# Mutating a nanobody against a cupin domain-containing protein

The target was a cupin domain-containing protein from Pseudomonadota.

Target sequence: MLCDGAHSAWHQIKSDEVWHFYAGEPLNVHVIDEAGSLITHRLGNALVHPEAVFQAVVPAGRWFAAECADPATFALVGCTVAPGFEFSEFELANVAALKAQHPQHSVVIERLGPAAQPV

Starting nanobody, numbered sequentially along the chain: QVQLVESGGGLVQAGGSLRLSCAVSGRTSSVYVTGWFRQAPGKEREFVATILLSYGATLYADSVKGRFTISRDTAKNMVFLQMNSLKIEDTALYYCAVVTSGTGRSYESAEKYQYWGQGTQVTVSS

Structure prediction before any mutation:
Amino acid sequence: MLCDGAHSAWHQIKSDEVWHFYAGEPLNVHVIDEAGSLITHRLGNALVHPEAVFQAVVPAGRWFAAECADPATFALVGCTVAPGFEFSEFELANVAALKAQHPQHSVVIERLGPAAQPV
Amino acid sequence: QVQLVESGGGLVQAGGSLRLSCAVSGRTSSVYVTGWFRQAPGKEREFVATILLSYGATLYADSVKGRFTISRDTAKNMVFLQMNSLKIEDTALYYCAVVTSGTGRSYESAEKYQYWGQGTQVTVSS
């Protein structure tokens, strides 16, 4: 995924998804965990950015979204899905429902929701 | 805020092939799924095939599996339906449609799709 003003909107799948950083600047992968906490993985070159990781795992069934850490930059990333991706496991978030479940995260849910405008 | 234009329909003999195109314009960054549906006269609209644009995963109606292939060109914002081994029963008005907002998982259901094209006629003769 290249983030040239684009983002990955909130969704979930029934498989683990591993995000891999290849090149560019950092990308934030936001995950709402089973306790309702917002976890942000900074995907990036850990040799240059001490807070970054080259890989991040989004466990099956978690809501997640992604954006470049700086919207004026890009990131070349890839994803792998285990044991394998099937269309039937994909669910795009309903923003109102997700905000109702996690009102403490409403700003980031709205910003990266389906049909959200790029900043 | 999304516009869809289908093309590529026409008259073809049974056993022949056609390729339908769906050109998507407007707020294309809000499009997550693009699908094809069809409606024969006197029948309800039925699901044909759909593609998840991000993952590239596809889903087909059982009646078209092995004969039809859905594909995408993300650079051109186009989705295609390659229809091979056409049967008289494939005669219908073919629509493309897109999902721009999320509810549930069943993207073979027409109610999940917010924007629809005008349709392109496919007629299969004996």
């Amino acid at each position: 995924m290249l983030c040239d003003g684009a983002h990955s909107a909130w969704h979930q799948i029934k498989s683990d998804e591993v995000w891999h950083f290849y090149a560019g600047e950092p990308l934030n992968v936001h995950v709402i965990d089973e306790a309702g906490s917002l976890i942000t993985h900074r995907l990036g070159n850990a040799l240059v950015h001490p807070e970054a990781v080259f890989q991040a795992v989004v466990p099956a069934g978690r809501w997640f979204a992604a954006e470049c850490a700086d919207p004026a930059t890009f990131a070349l990333v890839g994803c792998t899905v285990a044991p394998g991706f099937e269309f039937s496991e994909f669910e795009l978030a309903n923003v109102a429902a997700l905000k109702a479940q996690h009102p403490q995260h409403s700003v980031v849910i709205e910003r990266l929701g389906p049909a959200a405008q790029p900043v | 805020q999304v516009q869809l234009v289908e093309s590529g329909g026409g008259l073809v003999q049974a056993g022949g092939s056609l390729r339908l195109s769906c050109a998507v314009s407007g707020r294309t960054s809000s499009v997550y799924v693009t699908g094809w549906f069809r409606q024969a006269p006197g029948k309800e609209r039925e699901f044909v095939a759909t593609i998840l644009l991000s993952y590239g995963a596809t889903l087909y109606a059982d009646s078209v599996k092995g004969r039809f292939t859905i594909s995408r060109d993300t650079a051109k914002n186009m989705v295609f339906l390659q229809m091979n081994s056409l049967k008289i029963e494939d005669t219908a008005l073919y629509y493309c449609a897109v999902v721009t907002s999320g509810t549930g998982r069943s993207y073979e259901s027409a109610e999940k799709y917010q924007y629809w094209g005008q349709g392109t006629q496919v007629t299969v003769s004996s």

All structures here were modelled, and every effect on binding is a prediction rather than a measurement.

## Step 1: Ser30Met and Tyr55Phe

Ser30Met with Tyr55Phe ranked worse than the starting design. In the binder's CDR2, Tyr55 had hydrogen-bonded to target His11 and Glu17. Phenylalanine, lacking the hydroxyl, still lay against target Glu17 and Phe85 but made neither bond, which probably contributed to the loss. Met30 in CDR1 only brushed target Ala115.

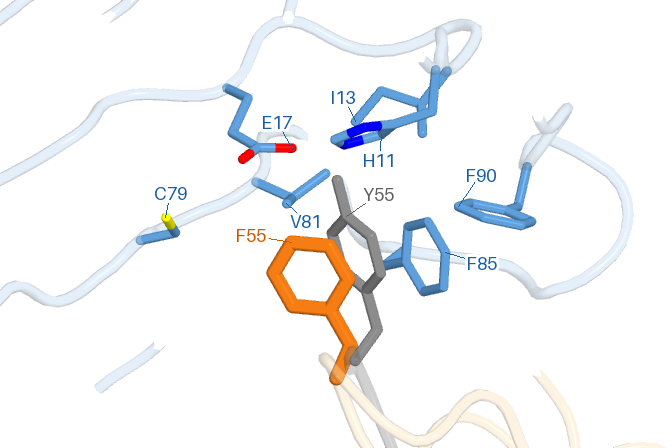
Tyr55Phe, with the old side chain gray, the new one orange, and target residues including His11, Glu17 and Phe85 blue. In every panel, a dashed line is a polar contact in that particular model; the description keeps to bonds found in a majority of the models.

## Step 2: Val33Phe and Arg105Gly

Computed binding went down with Val33Phe and Arg105Gly. Phe33 in CDR1 reached target Phe90 as well as Phe87, but binder Leu52 and Ala57 lost their packing against Phe87, suggesting crowding. In CDR3, Gly105 gave up a salt bridge to target Glu91. The two effects could not be separated.

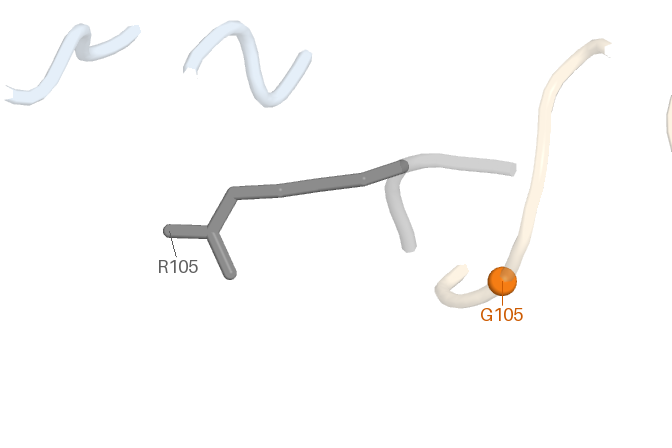
Arg105Gly, with the old binder laid onto the new pose and no target residue near enough to draw.

## Step 3: Ile51Met and Gly102Arg

Ile51Met and Gly102Arg brought a large predicted loss. Ile51 in CDR2 had only grazed target Phe87, while Gly102 in CDR3 lay lightly along target residues 92–94. Arginine may have been too bulky there, but the variant could not be placed reliably, leaving the cause uncertain.

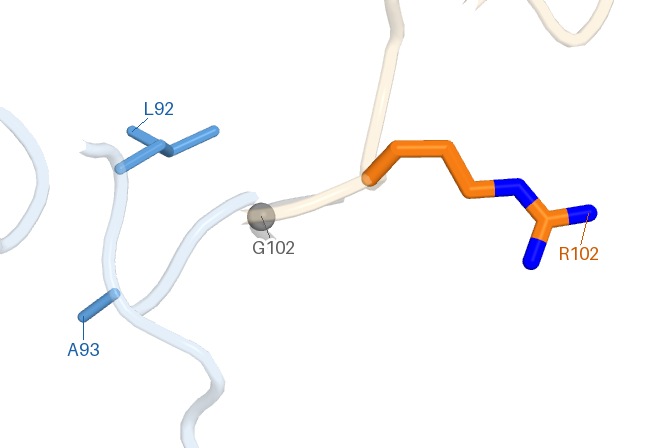
Gly102Arg beside target Leu92 and Ala93.

## Step 4: Tyr32Asp and Thr58Lys

Tyr32Asp with Thr58Lys ranked better and became the working design. Tyr32 in CDR1 had rested against target Ala9, Leu92 and Pro114, whereas aspartate just reached Phe90. Lys58 in CDR2, like threonine, hardly met target Phe87. These contacts did not explain the gain, but the pose shifted, so removing the ring may have let the binder settle more favorably.

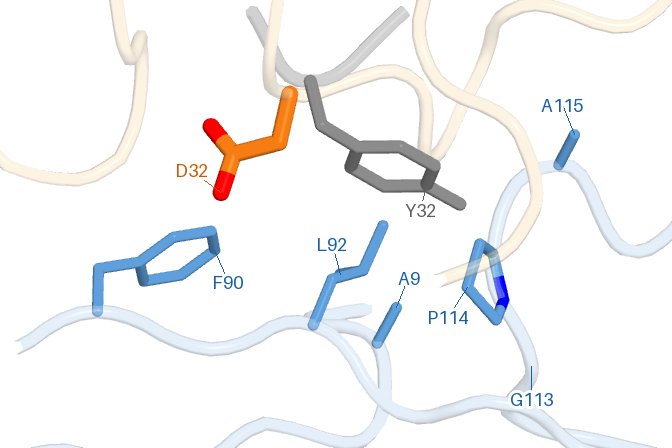
Tyr32Asp with target Ala9, Phe90, Leu92 and Pro114.

## Step 5: Arg27Trp and Ser29His

Adding Arg27Trp and Ser29His to the new working design weakened the modelled interaction. Both CDR1 positions remained marginal, with Trp27 near target Pro114 and His29 near target His7. Binder Ser30 gained packing against Pro114, and Ser101 a hydrogen bond to target Asn94, so the contacts offered no clear explanation.

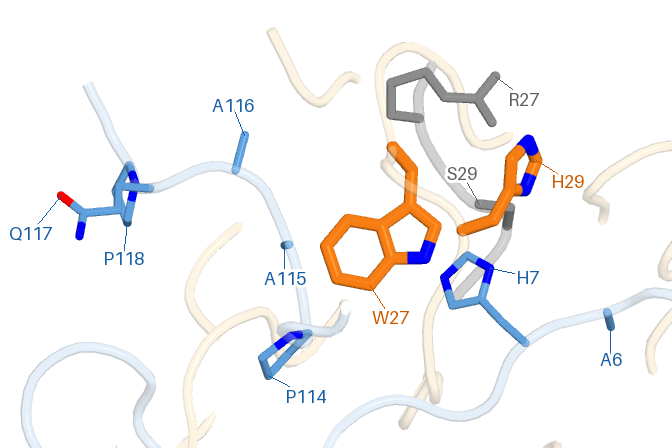
Arg27Trp and Ser29His with target Ala6, His7 and residues 114–118.

## Step 6: Tyr55Leu and Ser101Asn

Tyr55Leu with Ser101Asn was far inferior by the score. Leucine kept contact with target Phe85 but lost tyrosine's hydrogen bonds to His11 and Glu17 and its packing against Ile13, Val81 and Phe90. In CDR3, Asn101 gained a hydrogen bond to the backbone of target Val95, apparently too little to compensate.

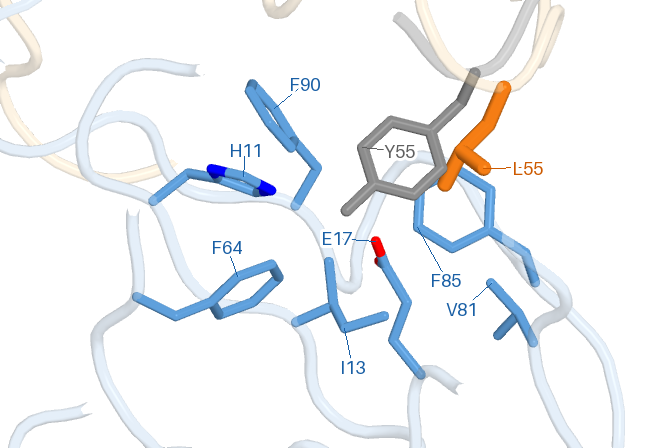
Tyr55Leu among target His11, Glu17, Val81, Phe85 and Phe90.

## Step 7: Asp32Arg and Leu52Tyr

Computed binding fell sharply with Asp32Arg and Leu52Tyr. Leu52 in CDR2 had nestled against target Phe85, Phe87 and Phe90, where a larger, more polar ring might not fit. Arg32 also reversed a charge near Phe90. No dependable pose emerged to test either explanation.

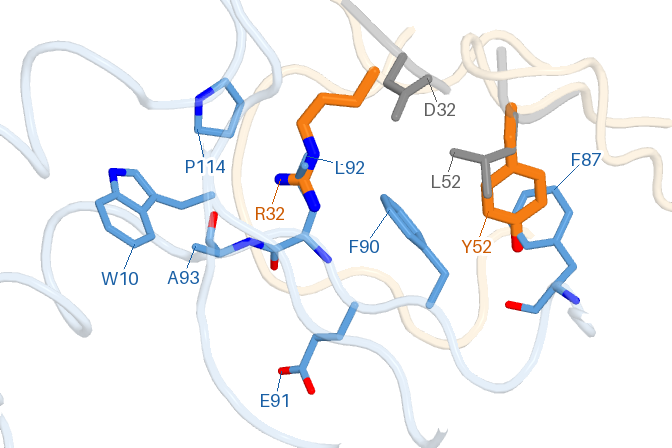
Asp32Arg and Leu52Tyr laid onto the earlier design's pose, near target Phe87, Phe90 and Leu92.

## Step 8: Tyr55Val and Gly102Gln

Tyr55Val and Gly102Gln ranked far worse. The short valine lost the bonds to target His11 and Glu17 and only skimmed the nearby hydrophobic residues. The backbone of binder Gly102 had hydrogen-bonded to target Ala93 and Asn94; glutamine instead leaned against Glu91. Either loss could have mattered.

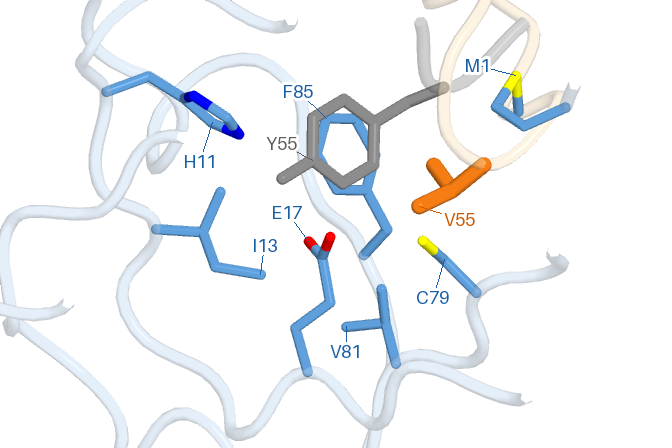
Tyr55Val with target His11, Glu17, Cys79, Val81 and Phe85.

## Step 9: Leu59Val and Arg105Tyr

A large predicted loss followed Leu59Val and Arg105Tyr. Tyr105 retained arginine's packing partners but exchanged its salt bridge to target Glu91 and bond to the Glu89 backbone for hydrogen bonds to Gln12 and Glu91. Val59 in CDR2 still met target Phe87, perhaps less snugly. Neither change clearly accounted for so large a drop.

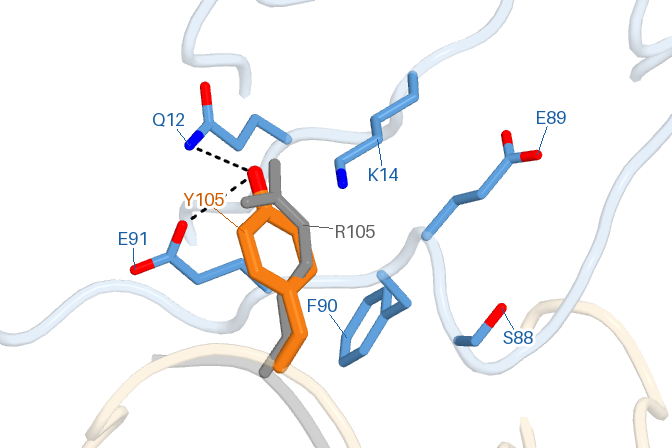
Arg105Tyr beside target Gln12, Lys14, Glu89 and Glu91.

## Step 10: Arg27Ser and Leu52Tyr

The modelled interaction became much weaker with Arg27Ser and Leu52Tyr, and the binder's placement was again uncertain. Binder Arg27 had made only glancing contact with target Ala115 and Gln117. Tyr52, shared with step 7, was the likelier cause, plausibly by crowding the target's phenylalanine cluster.

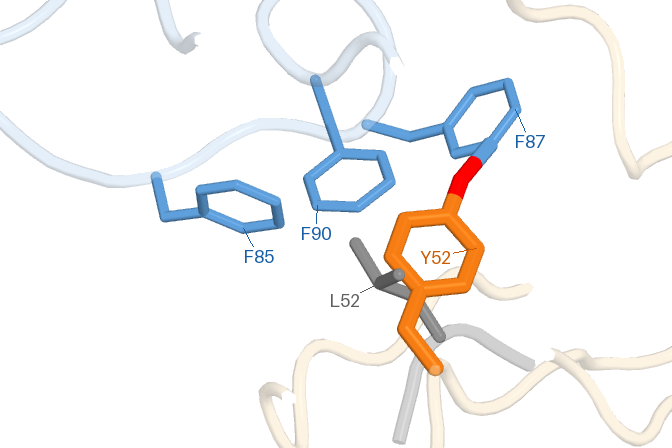
Leu52Tyr with target Phe85, Phe87 and Phe90.

## Step 11: Arg27Leu and Ser101Arg

Arg27Leu and Ser101Arg left computed binding essentially unchanged and were not kept. Leu27 grazed target Ala116, and Arg101 grazed target Asn94. The original side chains had been similarly peripheral, which probably explained the tolerance for changes in size and charge.

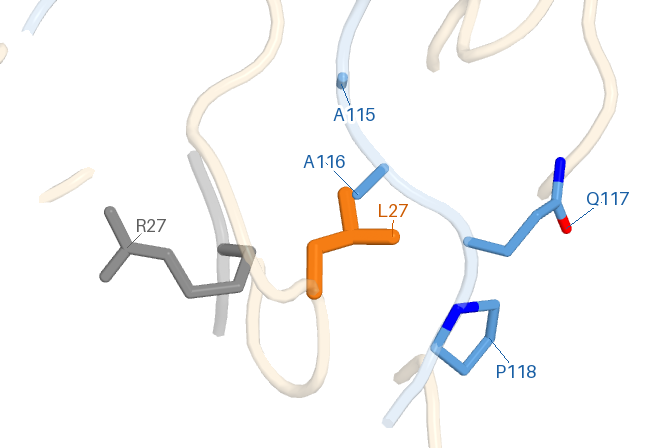
Arg27Leu near target residues 115–118.

## Step 12: Ser54Met and Arg105Gly

Ser54Met with Arg105Gly gave a predicted gain, and both entered the working design. Ser54 in CDR2 had lacked a steady partner, whereas methionine's flexible, nonpolar chain reached the ring of target Trp19. Gly105 gave up arginine's contacts, including the salt bridge to target Glu91, but also removed a positive charge close to target Lys14.

CDR1 engaged more closely too: Arg27 met target Ala115, Val31 met target Leu92, and Ser29 bonded to the backbone of target His7. Neither mutation could be credited alone, particularly as Arg105Gly had accompanied a loss in step 2.

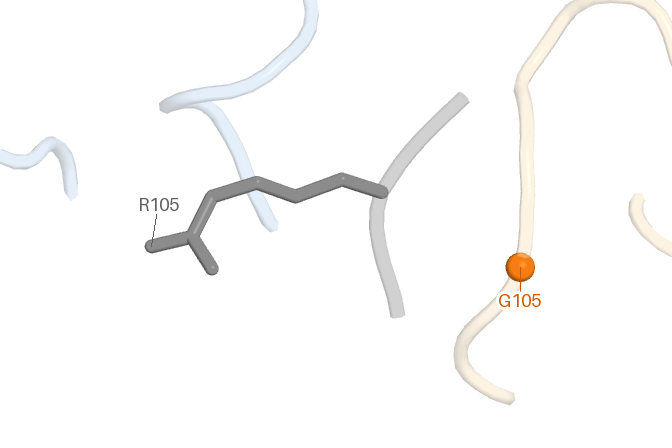
Arg105Gly, with the previous binder superimposed on the new pose and no target residue within drawing range.

## Step 13: Ser101Met and Gly102Arg

Ser101Met with Gly102Arg was inferior by the score to the updated working design. Met101 gained packing against target Pro114, and Arg102 against target Glu91 and Asn94. However, glycine's backbone had bonded to target Leu92, Ala93 and Asn94, and only the Ala93 bond survived. A side chain at position 102 probably hindered this close approach.

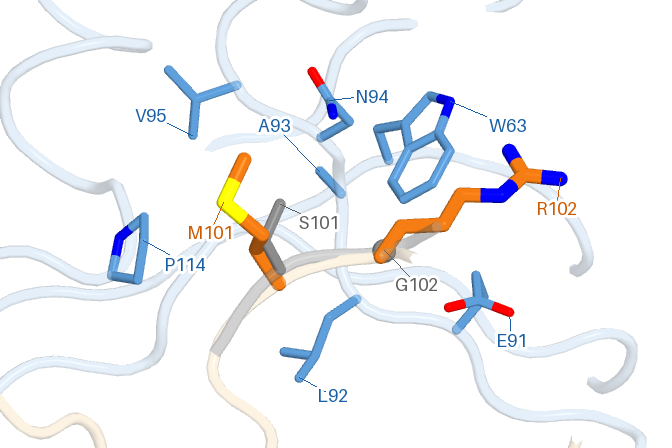
Ser101Met and Gly102Arg with target residues 91–95 and Pro114.

## Step 14: Tyr55Asp and Lys58Leu

With Tyr55Asp and Lys58Leu, computed binding went down steeply. Aspartate lost tyrosine's hydrogen bonds and packing, retaining just a trace of contact with target Phe85, and its charge was probably unwelcome near target Glu17. Binder position 58 stayed marginal, although neighboring Leu59 lost its packing against target Phe87.

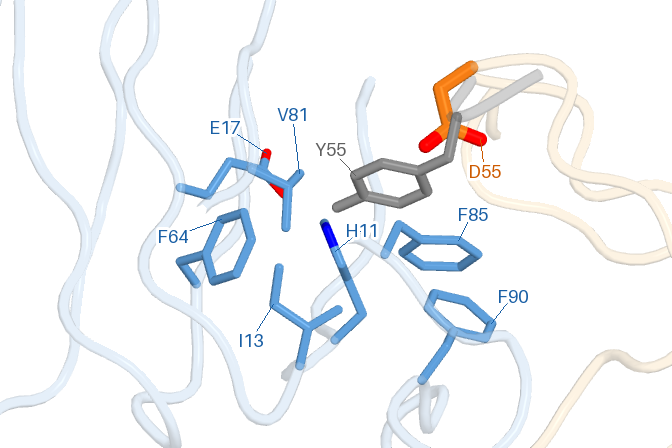
Tyr55Asp among target His11, Glu17, Phe85 and Phe90.

## Step 15: Thr28Leu and Leu59Phe

Thr28Leu and Leu59Phe ranked much worse. Despite its size, Phe59 made less contact with target Phe87 than leucine had, suggesting a mismatch in shape. Leu28 in CDR1 remained peripheral, but its neighbors Arg27 and Ser29 lost, respectively, packing against target Ala115 and a bond to target His7. Binder Tyr107 also lost its bond to the backbone of target Phe90.

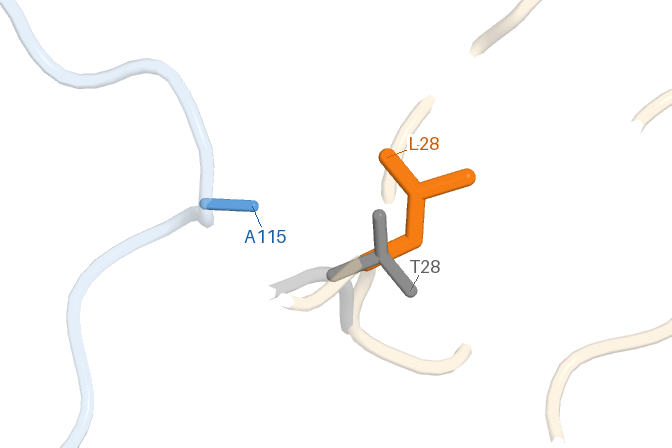
Thr28Leu beside target Ala115.

## Step 16: Ser29Lys and Thr50His

Ser29Lys and Thr50His greatly weakened the modelled interaction. Lys29 formed a salt bridge with target Asp4 but gave up serine's hydrogen bonds to the backbone of His7 and Ala9. Binder Ser30 also lost its bonds to target His7 and Ser8. His50 in CDR2 met target Phe87 as threonine had, so the disrupted CDR1 network seemed the likelier cause.

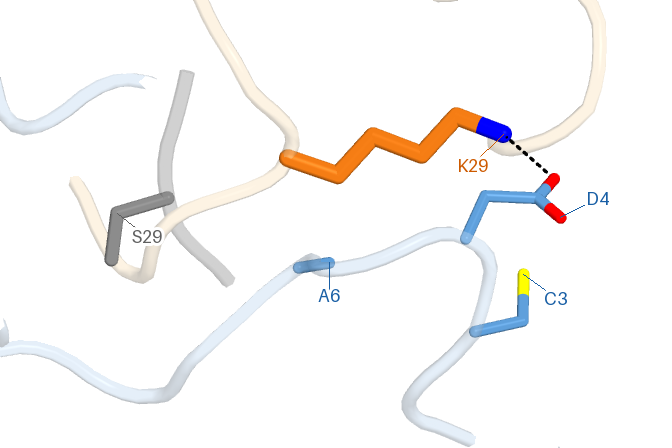
Ser29Lys near target Cys3, Asp4 and Ala6, with the old binder laid onto the new pose.

## Step 17: Leu52Ala and Thr100Arg

Leu52Ala with Thr100Arg ranked about level with the working design and was not adopted. Alanine kept contact with target Phe87 but lost Phe85 and Phe90. In CDR3, where threonine had scarcely engaged, Arg100 lay against target Pro114 and bonded to the Ala115 backbone. Gains and losses may have cancelled.

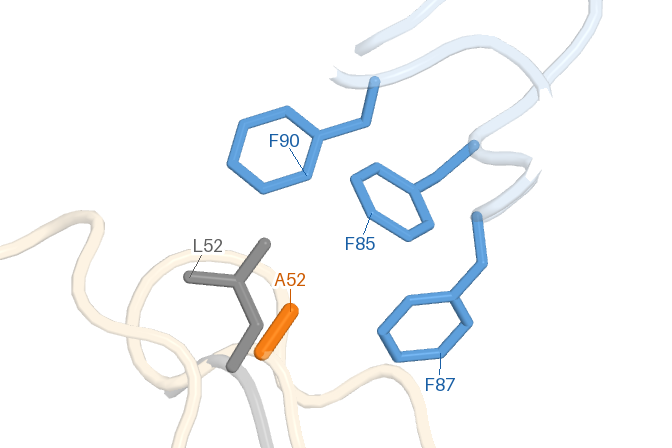
Leu52Ala with target Phe85, Phe87 and Phe90.

## Step 18: Ser29Lys and Lys58Gly

Ser29Lys and Lys58Gly produced a large predicted loss. Lys29 again paired with target Asp4 while binder positions 29 and 30 lost their hydrogen bonds to target residues 7–9. Gly58 remained at the fringe of target Phe87. The recurrence with a different partner mutation suggested that the salt bridge was a poor substitute for the serine network.

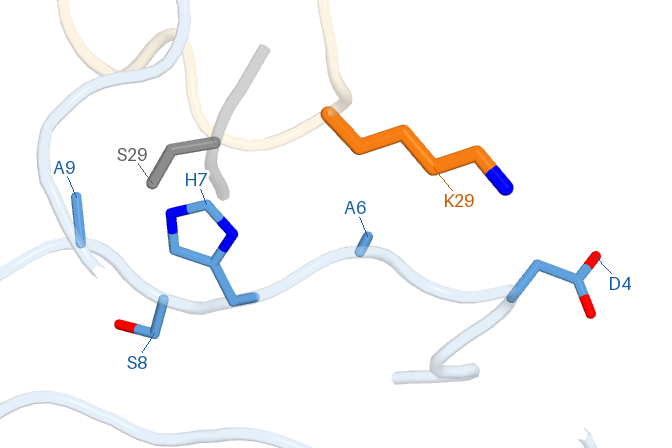
Ser29Lys with target Asp4 and residues 6–9.

## The final design

The best design came from step 12. It carried Tyr32Asp, Ser54Met, Thr58Lys and Arg105Gly and ranked far better than the start, with an interface predicted at moderate confidence.

Final sequence: QVQLVESGGGLVQAGGSLRLSCAVSGRTSSVDVTGWFRQAPGKEREFVATILLMYGAKLYADSVKGRFTISRDTAKNMVFLQMNSLKIEDTALYYCAVVTSGTGGSYESAEKYQYWGQGTQVTVSS

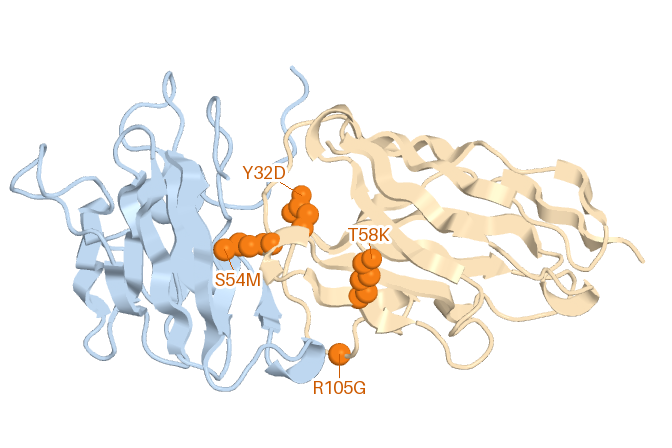
The final complex, with the target pale blue, the binder pale orange, and side chains differing from the start as orange spheres.

## What this target wants from a binder

The predictions favored a closely fitted, largely nonpolar surface against target Phe85, Phe87 and Phe90, supplied by binder Val31, Val33, Thr50, Leu52, Ala57, Leu59 and Tyr107. Beside it, Tyr55 combined aromatic packing with hydrogen bonds to target His11 and Glu17, and every variant replacing it ranked worse. Binder Met54 extended the contact to target Trp19.

Along the target's backbone, the models favored small residues: binder Ser29 and Ser30 against target residues 7–9, and Gly102 against target residues 92–94. Arg105 was dispensable in the final design, where binder Lys112 paired with target Glu91.

Because mutations came in pairs, individual effects remained inferences. With that limit, the predictions argued against larger aromatic residues at binder positions 33, 52 and 59, lysine at 29, long side chains at 102, and losing either the ring or the hydroxyl of Tyr55.